# A nanobody against an anti-sigma factor antagonist: substitutions at the interface

## The target surface

The binder covers a patch of neighbouring helices and a connecting loop, where greasy leucines and an isoleucine sit among threonines, arginines, a lysine and an aspartate. The target is an anti-sigma factor antagonist from Streptomycetaceae, possibly one domain of a longer protein. Structures and outcomes here are all computed; nothing has been measured.

Target sequence: MSPMEQNLDVEVEIHDPSTAVVTIQGELDVDTATLLHHHLANQALHGRRHLVLDLSAVGFMDSSGLNVLIRATRETRATGGDLHLAAPTPQVAKLFDLTGLSLTTAVHEDVEAALTALKGAGTPT

Starting nanobody sequence: QVQLVESGGGLVQAGGSLRLSCAASGFTSSNSAIWWYRQAPGKEREWVAAIKFGGDTTWYADSVKGRFTISRDNAKNTVYLQMNSLKPEDTAVYYCNVAQIDPEFGLWQYWGQGTQVTVSA

Here is the predicted structure of the unmutated complex.
């Protein structure tokens, strides 16, 4: 009955042993944020210290979605890696500006830019 | 601690106007914003409008652009939502919310109790 209740699809592509690209489709809200967090935490548990979240298909995000992104960024950095956001829609990008999220979490135009930045950040700074 | 007091809800005919107020106190960062949410019966909570305290940045959901205006009075620590040209689909409980970003603890959110807006046809 309930497999059709989720309004978020999450796909994971292992880019290399320490890096995953997580593609998100749908809405990031109170009902779906826990699912996303579970996927991100699972990647870290399996050794992916670098995460790129592809937001190109996210049409809606609320404060619960923002909180998951903040928490996941903190948790990923605790492993010595980082979490980068890629390709937010114009509406989502404005929310990042309003909350100040872009001051604490890297936001890129596309996944390739995020992957390039993560590989550059792999050297000690 | 952040406290939020909402007011201004009520019953209004379609085409009418209401002004909601959210009196807020206890902010610790100019990077804070006040958000208005609404929740209609049987629907999920949705953002309606937002205004940042540390600048003039505002945001509006597409469904309310041109009809709703968010503003603030920093002397009173109060944010207003002026709702014009109201439609029956605007009927909802309206909540204000303050969120503060803490890199260690995530998005700290503070909610009011909500105020009912009912727009009759």

Numbering runs sequentially along each chain, not by an antibody scheme. On the target, one helix contributes Ser63, Leu66, Asn67, Ile70, Thr73, Arg74 and Arg77. The rest of the patch comprises Lys94, Asp97, Leu98, Thr99, Gly100, Leu101, Leu103 and Thr104. The starting nanobody has no reliably predicted placement, so its own contacts are unknown. It is the first parent sequence.

## CDR2, CDR1 and the base of CDR3

The first candidate is T58E/W59S/Q109S, two substitutions in CDR2 and one late in CDR3. What the old residues touch is unknown. The log reads: binder predicted looser than the parent sequence, which is kept. The new residues have no dependable placement either, so contacts cannot explain the result; the loss of tryptophan's large aromatic surface is one possible cause.

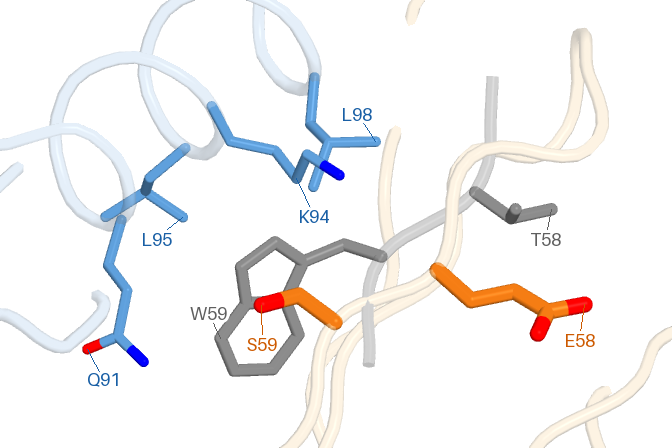
Close-up of W59S and T58E with target residues Gln91, Lys94, Leu95 and Leu98; old side chains are gray, new ones orange and the target's residues blue. These views use one predicted model apiece and draw its polar contacts as dashes; the text goes by what most predictions agree on, which may be fewer bonds.

N31D/T58S/I101L touches all three CDRs, again from a parent without known contacts. With these substitutions, the predicted affinity for the target falls, and the parent sequence stays. Asp31 adds a negative charge, while the other two changes are mild. With no trustworthy pose, the cause remains open.

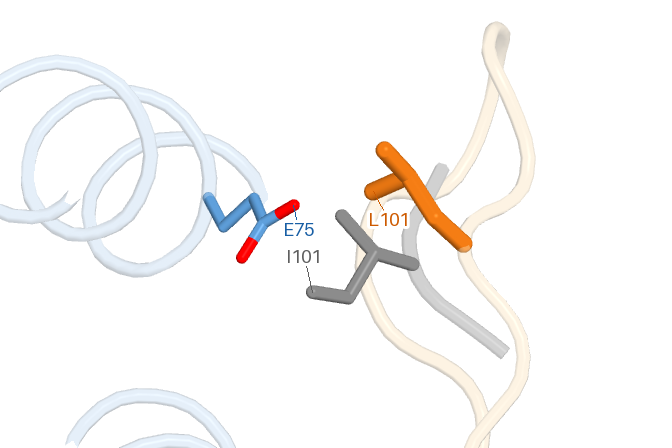
Close-up of I101L, the old binder laid onto the new pose, with target residue Glu75 drawn.

W35Q/A99P replaces a bulky aromatic in CDR1 and a small residue at the start of CDR3. As a variant of the parent sequence, it is a stronger predicted binder, and both substitutions are carried forward. A pose now emerges: binder Gln35 lightly meets target Leu98, and Pro99 rests against Thr99. Removing tryptophan's bulk may help, but the two changes are not separated.

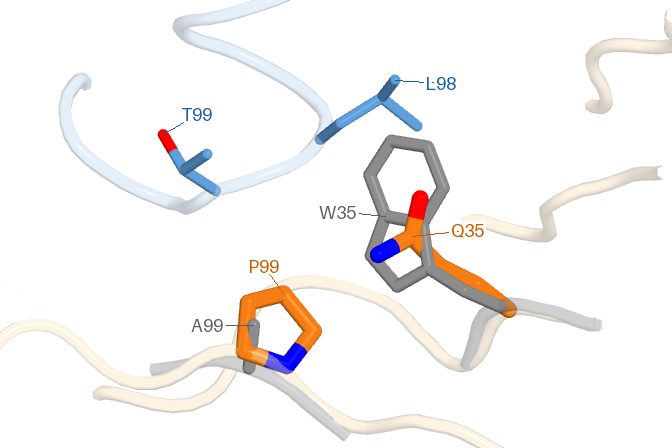
Close-up of W35Q and A99P, the old binder laid onto the new pose, with target residues Leu98 and Thr99.

## The serines of CDR1 and the loop of CDR3

S29N/S30G/G106A works at the margins. Binder Ser29 and Ser30 each brush target Leu103, and Gly106 lies lightly against Asn67 and Ile70. The candidate is predicted to be a large loss for binding, so the parent sequence stands. No new contacts can be read with confidence, and such slight old ones do not explain so large a drop.

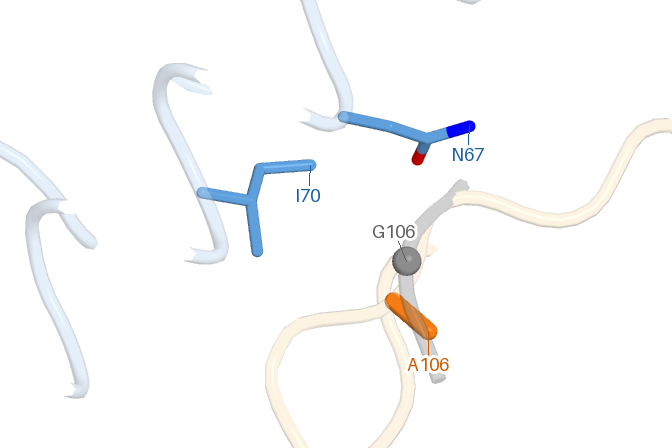
Close-up of G106A with target residues Asn67 and Ile70.

Q35I/L107S changes Gln35, lightly touching target Leu98, and Leu107, which lies against Thr99 while its backbone hydrogen-bonds to Asn67. The binder is predicted much looser than the parent sequence, which is retained. The new residues have no settled position. Serine offers far less greasy surface than leucine, a plausible part of the cost, though Q35I comes with it.

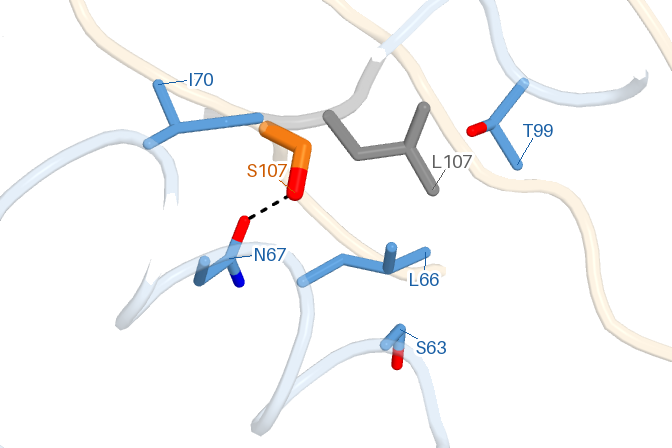
Close-up of L107S with target residues Ser63, Leu66, Asn67, Ile70 and Thr99.

S29A/S32Y/P103F involves the light Ser29 contact with target Leu103, a side-chain hydrogen bond from Ser32 to the backbone of Leu98 and Gly100, and a backbone hydrogen bond from Pro103 to Arg74. The predicted affinity falls sharply; the parent sequence is unchanged. None of the replacements is placed reliably. Tyrosine is much larger than serine and may not fit the same space.

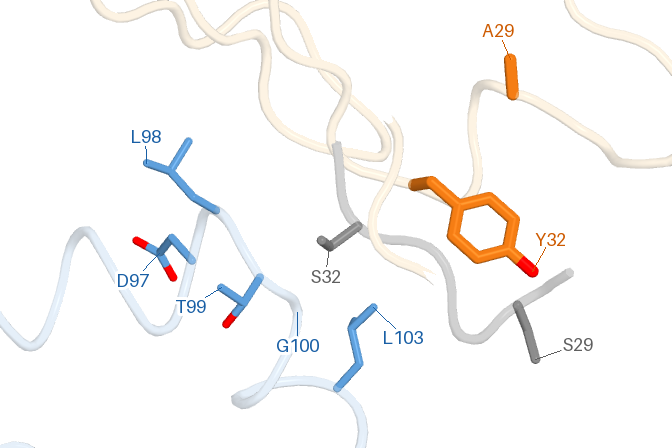
Close-up of S32Y and S29A, the variant laid onto the earlier design's pose, with target residues Asp97, Leu98, Thr99, Gly100 and Leu103.

S30Y/S32W/I101V again removes Ser32 and its hydrogen bonds to target Leu98 and Gly100, along with Ser30 near Leu103 and Ile101, which is buried against Ile70 and Thr99. As a variant of the parent sequence, this is a weaker predicted binder and is set aside. The new contacts are unresolved. Two bulky aromatics in place of small serines may crowd this edge.

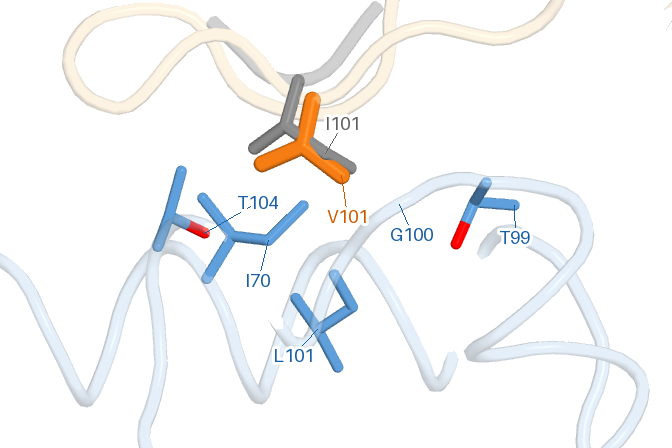
Close-up of I101V with target residues Ile70, Thr99, Gly100, Leu101 and Thr104.

S29L/I101L/G106L puts leucine at three places: beside target Leu103, against Ile70 and Thr99, and near Asn67 and Ile70. It is a large predicted loss for binding, and the parent sequence remains. No dependable contacts replace the old ones. Added greasy surface does not pay here, and the contacts do not say which leucine is at fault.

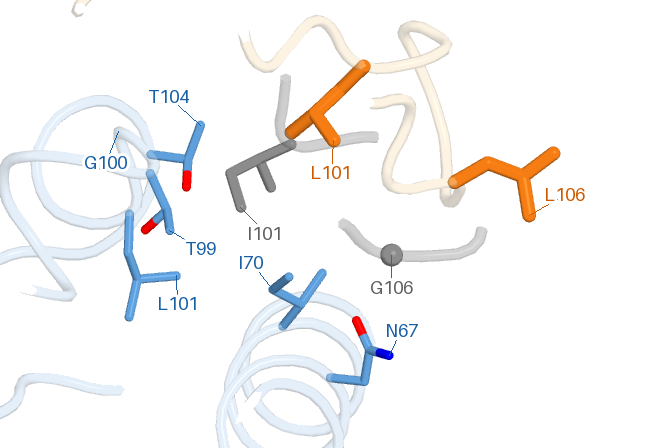
Close-up of I101L and G106L, the variant laid onto the earlier design's pose, with target residues Asn67, Ile70, Thr99, Gly100, Leu101 and Thr104.

## CDR3 against Ile70 and Thr99

S30G/I101R/L107F alters light-touching Ser30 and two greasy anchors: Ile101, on target Ile70 and Thr99, and Leu107, on Thr99 with a backbone hydrogen bond to Asn67. The computed result is a much looser binder than the parent sequence, which stays. The replacements lack a reliable pose. Arginine's charge probably suits the surroundings of Ile70 poorly, though the three changes cannot be told apart.

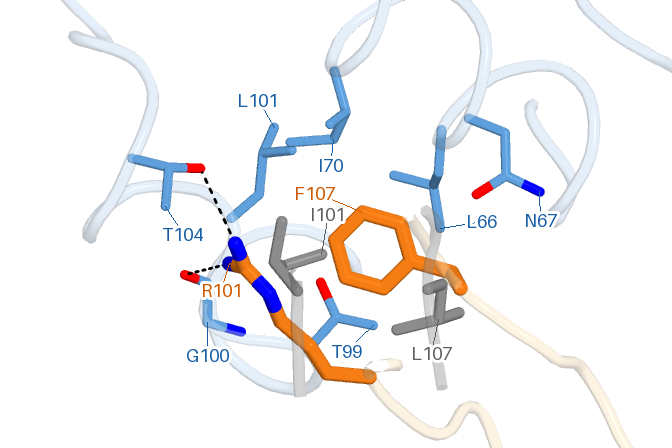
Close-up of L107F and I101R with target residues Leu66, Asn67, Ile70, Thr99, Gly100, Leu101 and Thr104.

P99I/P103A swaps two prolines, one resting on target Thr99, the other hydrogen-bonding through its backbone to Arg74. With this pair, the predicted affinity drops by a wide margin, and the parent sequence is kept. The new arrangement is uncertain. The known contacts do not account for the size of the fall or assign it to either position.

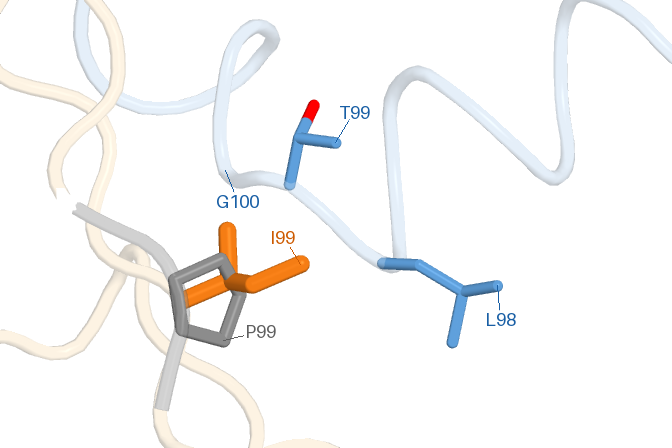
Close-up of P99I, the variant laid onto the earlier design's pose, with target residues Leu98, Thr99 and Gly100.

S30T/I101L/G106D affects the brush with target Leu103, the packing on Ile70 and Thr99, and the light contact with Asn67 and Ile70. The candidate is a far weaker predicted binder than the parent sequence, which stands. No new contacts are trustworthy. Aspartate's charge next to Ile70 is a possible burden, but it does not arrive alone.

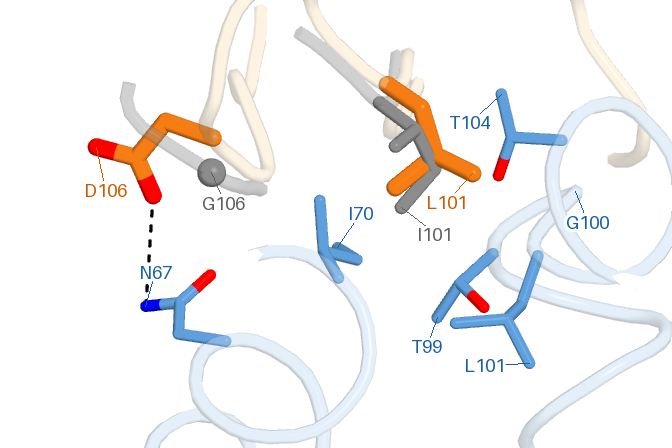
Close-up of I101L and G106D with target residues Asn67, Ile70, Thr99, Gly100, Leu101 and Thr104.

Q35W/P99A/E104L restores the starting residues at 35 and 99, which touch target Leu98 and Thr99, and replaces Glu104, which lightly meets Arg74. This is predicted to be a heavy loss for binding; the parent sequence stays. The replacements are not confidently placed. Leucine lacks the negative charge that glutamate offers Arg74, one likely contributor among three.

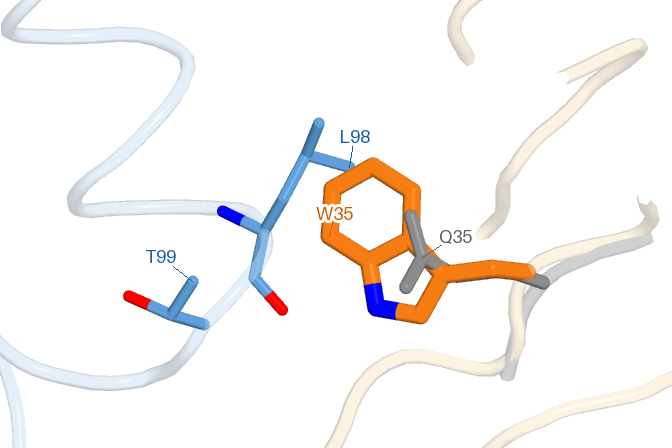
Close-up of Q35W, the variant laid onto the earlier design's pose, with target residues Leu98 and Thr99.

## CDR1 beside Leu98

Q35N/F53V/Q109E changes one residue in slight contact with target Leu98 and two, Phe53 and Gln109, without steady contacts. The binder is predicted tighter than the parent sequence, and all three substitutions are carried forward. Asn35 keeps the light touch on Leu98. Elsewhere, Asn31 gains a hydrogen bond to target Ser102, and Ala33 pairs backbone to backbone with Leu98. Ser32 gives up its hydrogen bonds and packs on Thr99. The gain may come from this rearrangement, but no single substitution can be credited.

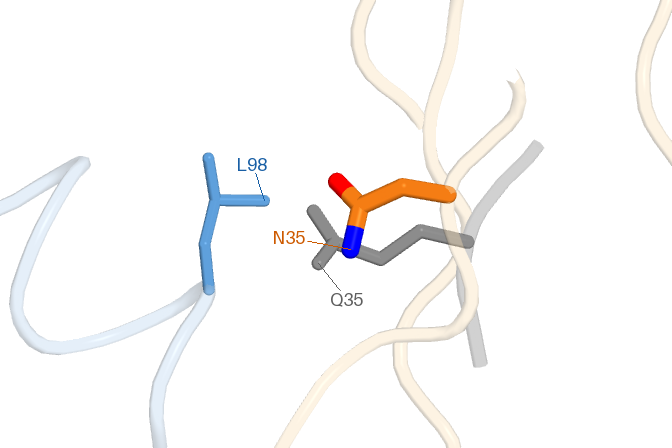
Close-up of Q35N with target residue Leu98.

A33S/N35Q/P103I starts from Ala33, packed on target Leu98 and paired with its backbone, Asn35 lightly beside the same leucine, and Pro103 against Thr104. The predicted affinity rises, and the trio joins the parent sequence. Ser33 adds a side-chain hydrogen bond to the backbone of Leu98, while Gln35 touches as lightly as before. Ile103 spreads over Thr73, Arg74 and Thr104, with a backbone hydrogen bond to Arg74. Isoleucine's larger greasy side chain probably helps, even as Asn31 loses Ser102 and Lys52 loses a hydrogen bond to the backbone of Asp97.

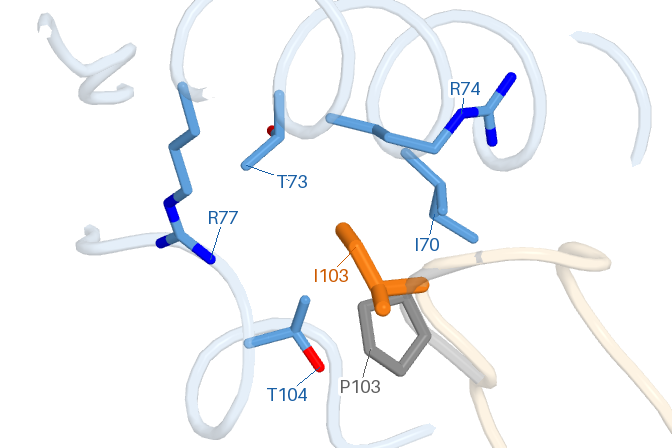
Close-up of P103I with target residues Ile70, Thr73, Arg74, Arg77 and Thr104.

## CDR3 beside Arg74, CDR1 and CDR2 beside Leu98

I101K/I103Q/L107H makes three greasy positions polar. Ile101 packs on target Ile70, Thr99, Leu101 and Thr104; Ile103 covers Thr73, Arg74 and Thr104; Leu107 lies on Ser63 and Thr99. The backbones of 103 and 107 also hydrogen-bond to Arg74 and Asn67. The candidate is a much weaker predicted binder, so the parent sequence holds. Its contacts are unresolved, and the shared loss of greasy surface is the likeliest reason.

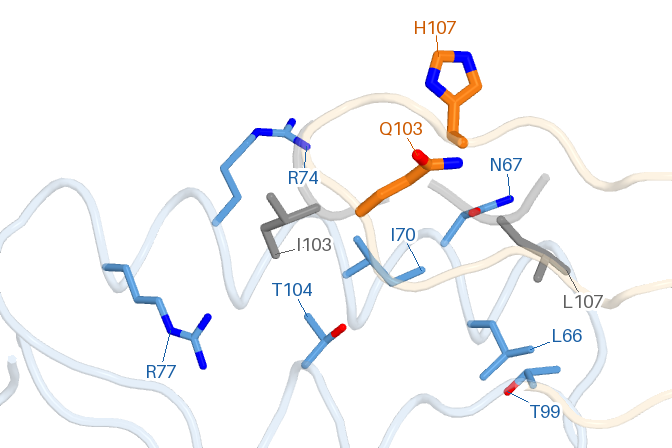
Close-up of I103Q and L107H, the variant laid onto the earlier design's pose, with target residues Leu66, Asn67, Ile70, Arg74, Arg77, Thr99 and Thr104.

P99I/F105L/G106Y changes Pro99 on target Thr99, Phe105 without a steady contact, and Gly106 lightly near Asn67 and Ile70. The set is a predicted gain for binding and is carried forward. The pose shifts: Leu105 packs on Arg74, Arg77 and Thr104 and hydrogen-bonds through its backbone to Arg74, Tyr106 packs on Arg74, and Ile99 stays on Thr99. Asn31 now pairs with the backbone of Gly100 and packs on Leu103. In exchange, Lys52 loses its salt bridge with Asp97, and Ile101 leaves Thr99 and Thr104. The broader cover over Arg74 may outweigh these losses.

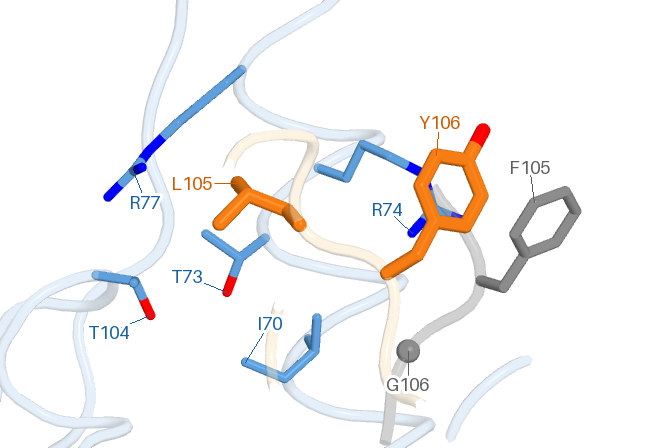
Close-up of F105L and G106Y, the old binder laid onto the new pose, with target residues Ile70, Thr73, Arg74, Arg77 and Thr104.

N31T/A50L/W59Q alters Asn31, with its contacts to target Gly100 and Leu103, Ala50, lightly beside Leu98, and Trp59, spread over Lys94, Asp97 and Leu98. The binder is predicted far looser than the parent sequence, which is kept. No reliable contacts follow. Glutamine cannot replace the broad aromatic surface of tryptophan, a likely share of the loss.

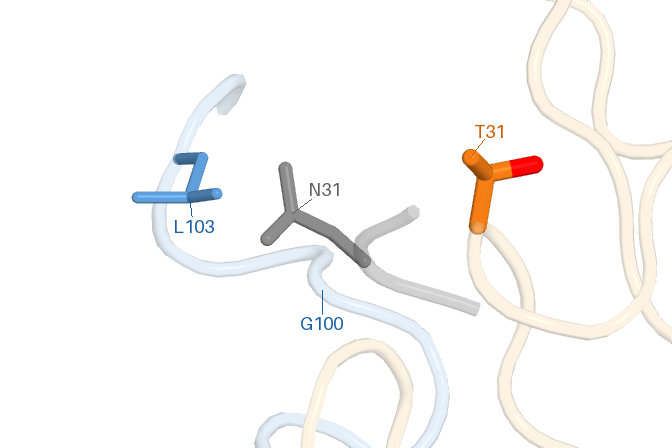
Close-up of N31T, the variant laid onto the earlier design's pose, with target residues Gly100 and Leu103.

Y106F/L107P pairs a mild change with a sharper one: Tyr106 packs on target Arg74, and Leu107 on Leu66 and Asn67. The predicted affinity falls steeply, and the parent sequence stays. The new contacts are uncertain. Phenylalanine keeps an aromatic ring, so proline's smaller greasy surface beside Leu66 is the likelier problem, though the pair is not separated.

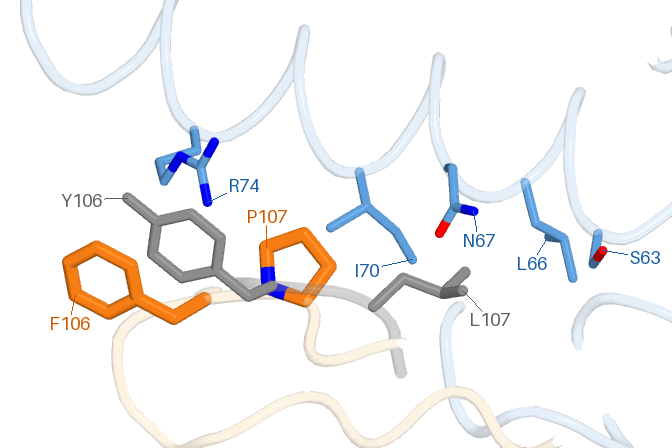
Close-up of L107P and Y106F with target residues Ser63, Leu66, Asn67, Ile70 and Arg74.

The overall best is therefore the parent sequence formed with P99I/F105L/G106Y, predicted to bind far more strongly than the starting nanobody.

Final nanobody sequence: QVQLVESGGGLVQAGGSLRLSCAASGFTSSNSSIQWYRQAPGKEREWVAAIKVGGDTTWYADSVKGRFTISRDNAKNTVYLQMNSLKPEDTAVYYCNVIQIDIELYLWEYWGQGTQVTVSA

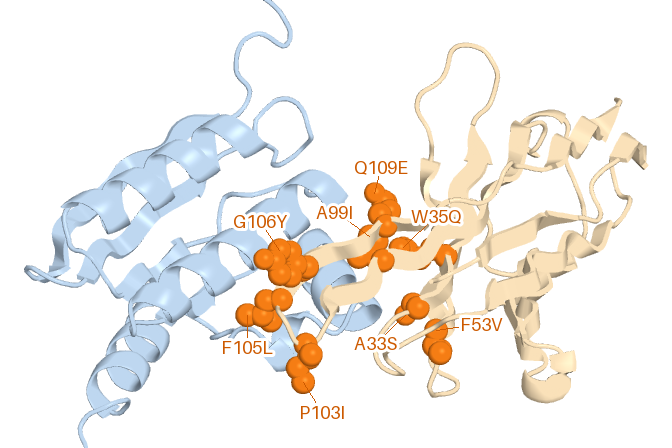
The whole final complex, target pale blue and binder pale orange, with side chains that differ from the start as orange spheres.

## What this target wants from a binder

Every candidate combines substitutions, so these lessons are what the predictions favor, not proven rules for single positions.

Around target Leu98, they favor a polar amide at binder position 35: glutamine and asparagine appear in gains, tryptophan and isoleucine in losses. Ser33 suits the exposed backbone of Leu98. Asn31 reaches Gly100 and Leu103, and both replacements tried there accompany losses. Positions 29, 30 and 32 are best left as small serines, since every change there comes with a loss.

Toward Lys94 and Asp97, a broad aromatic at 59 is favored; serine and glutamine both fare poorly in company. Trp47 also packs on Lys94, and Lys52 hydrogen-bonds to the backbone of Asp97.

In CDR3, greasy side chains carry the centre. Ile101 faces Ile70 and Leu101, and even leucine and valine appear there only in losing sets; lysine and arginine are best avoided. Leu107 meets Leu66 and Asn67, with serine, phenylalanine, histidine and proline all in losing sets. At 99, isoleucine belongs to one loss and one gain, so its neighbours matter.

Over Arg74, the final pose favors Leu105 and Tyr106. Alanine, leucine and aspartate at 106 all accompany losses, but in an earlier pose. Glu109, finally, hydrogen-bonds to Ser63, a modest polar contact at the edge of a largely greasy grip.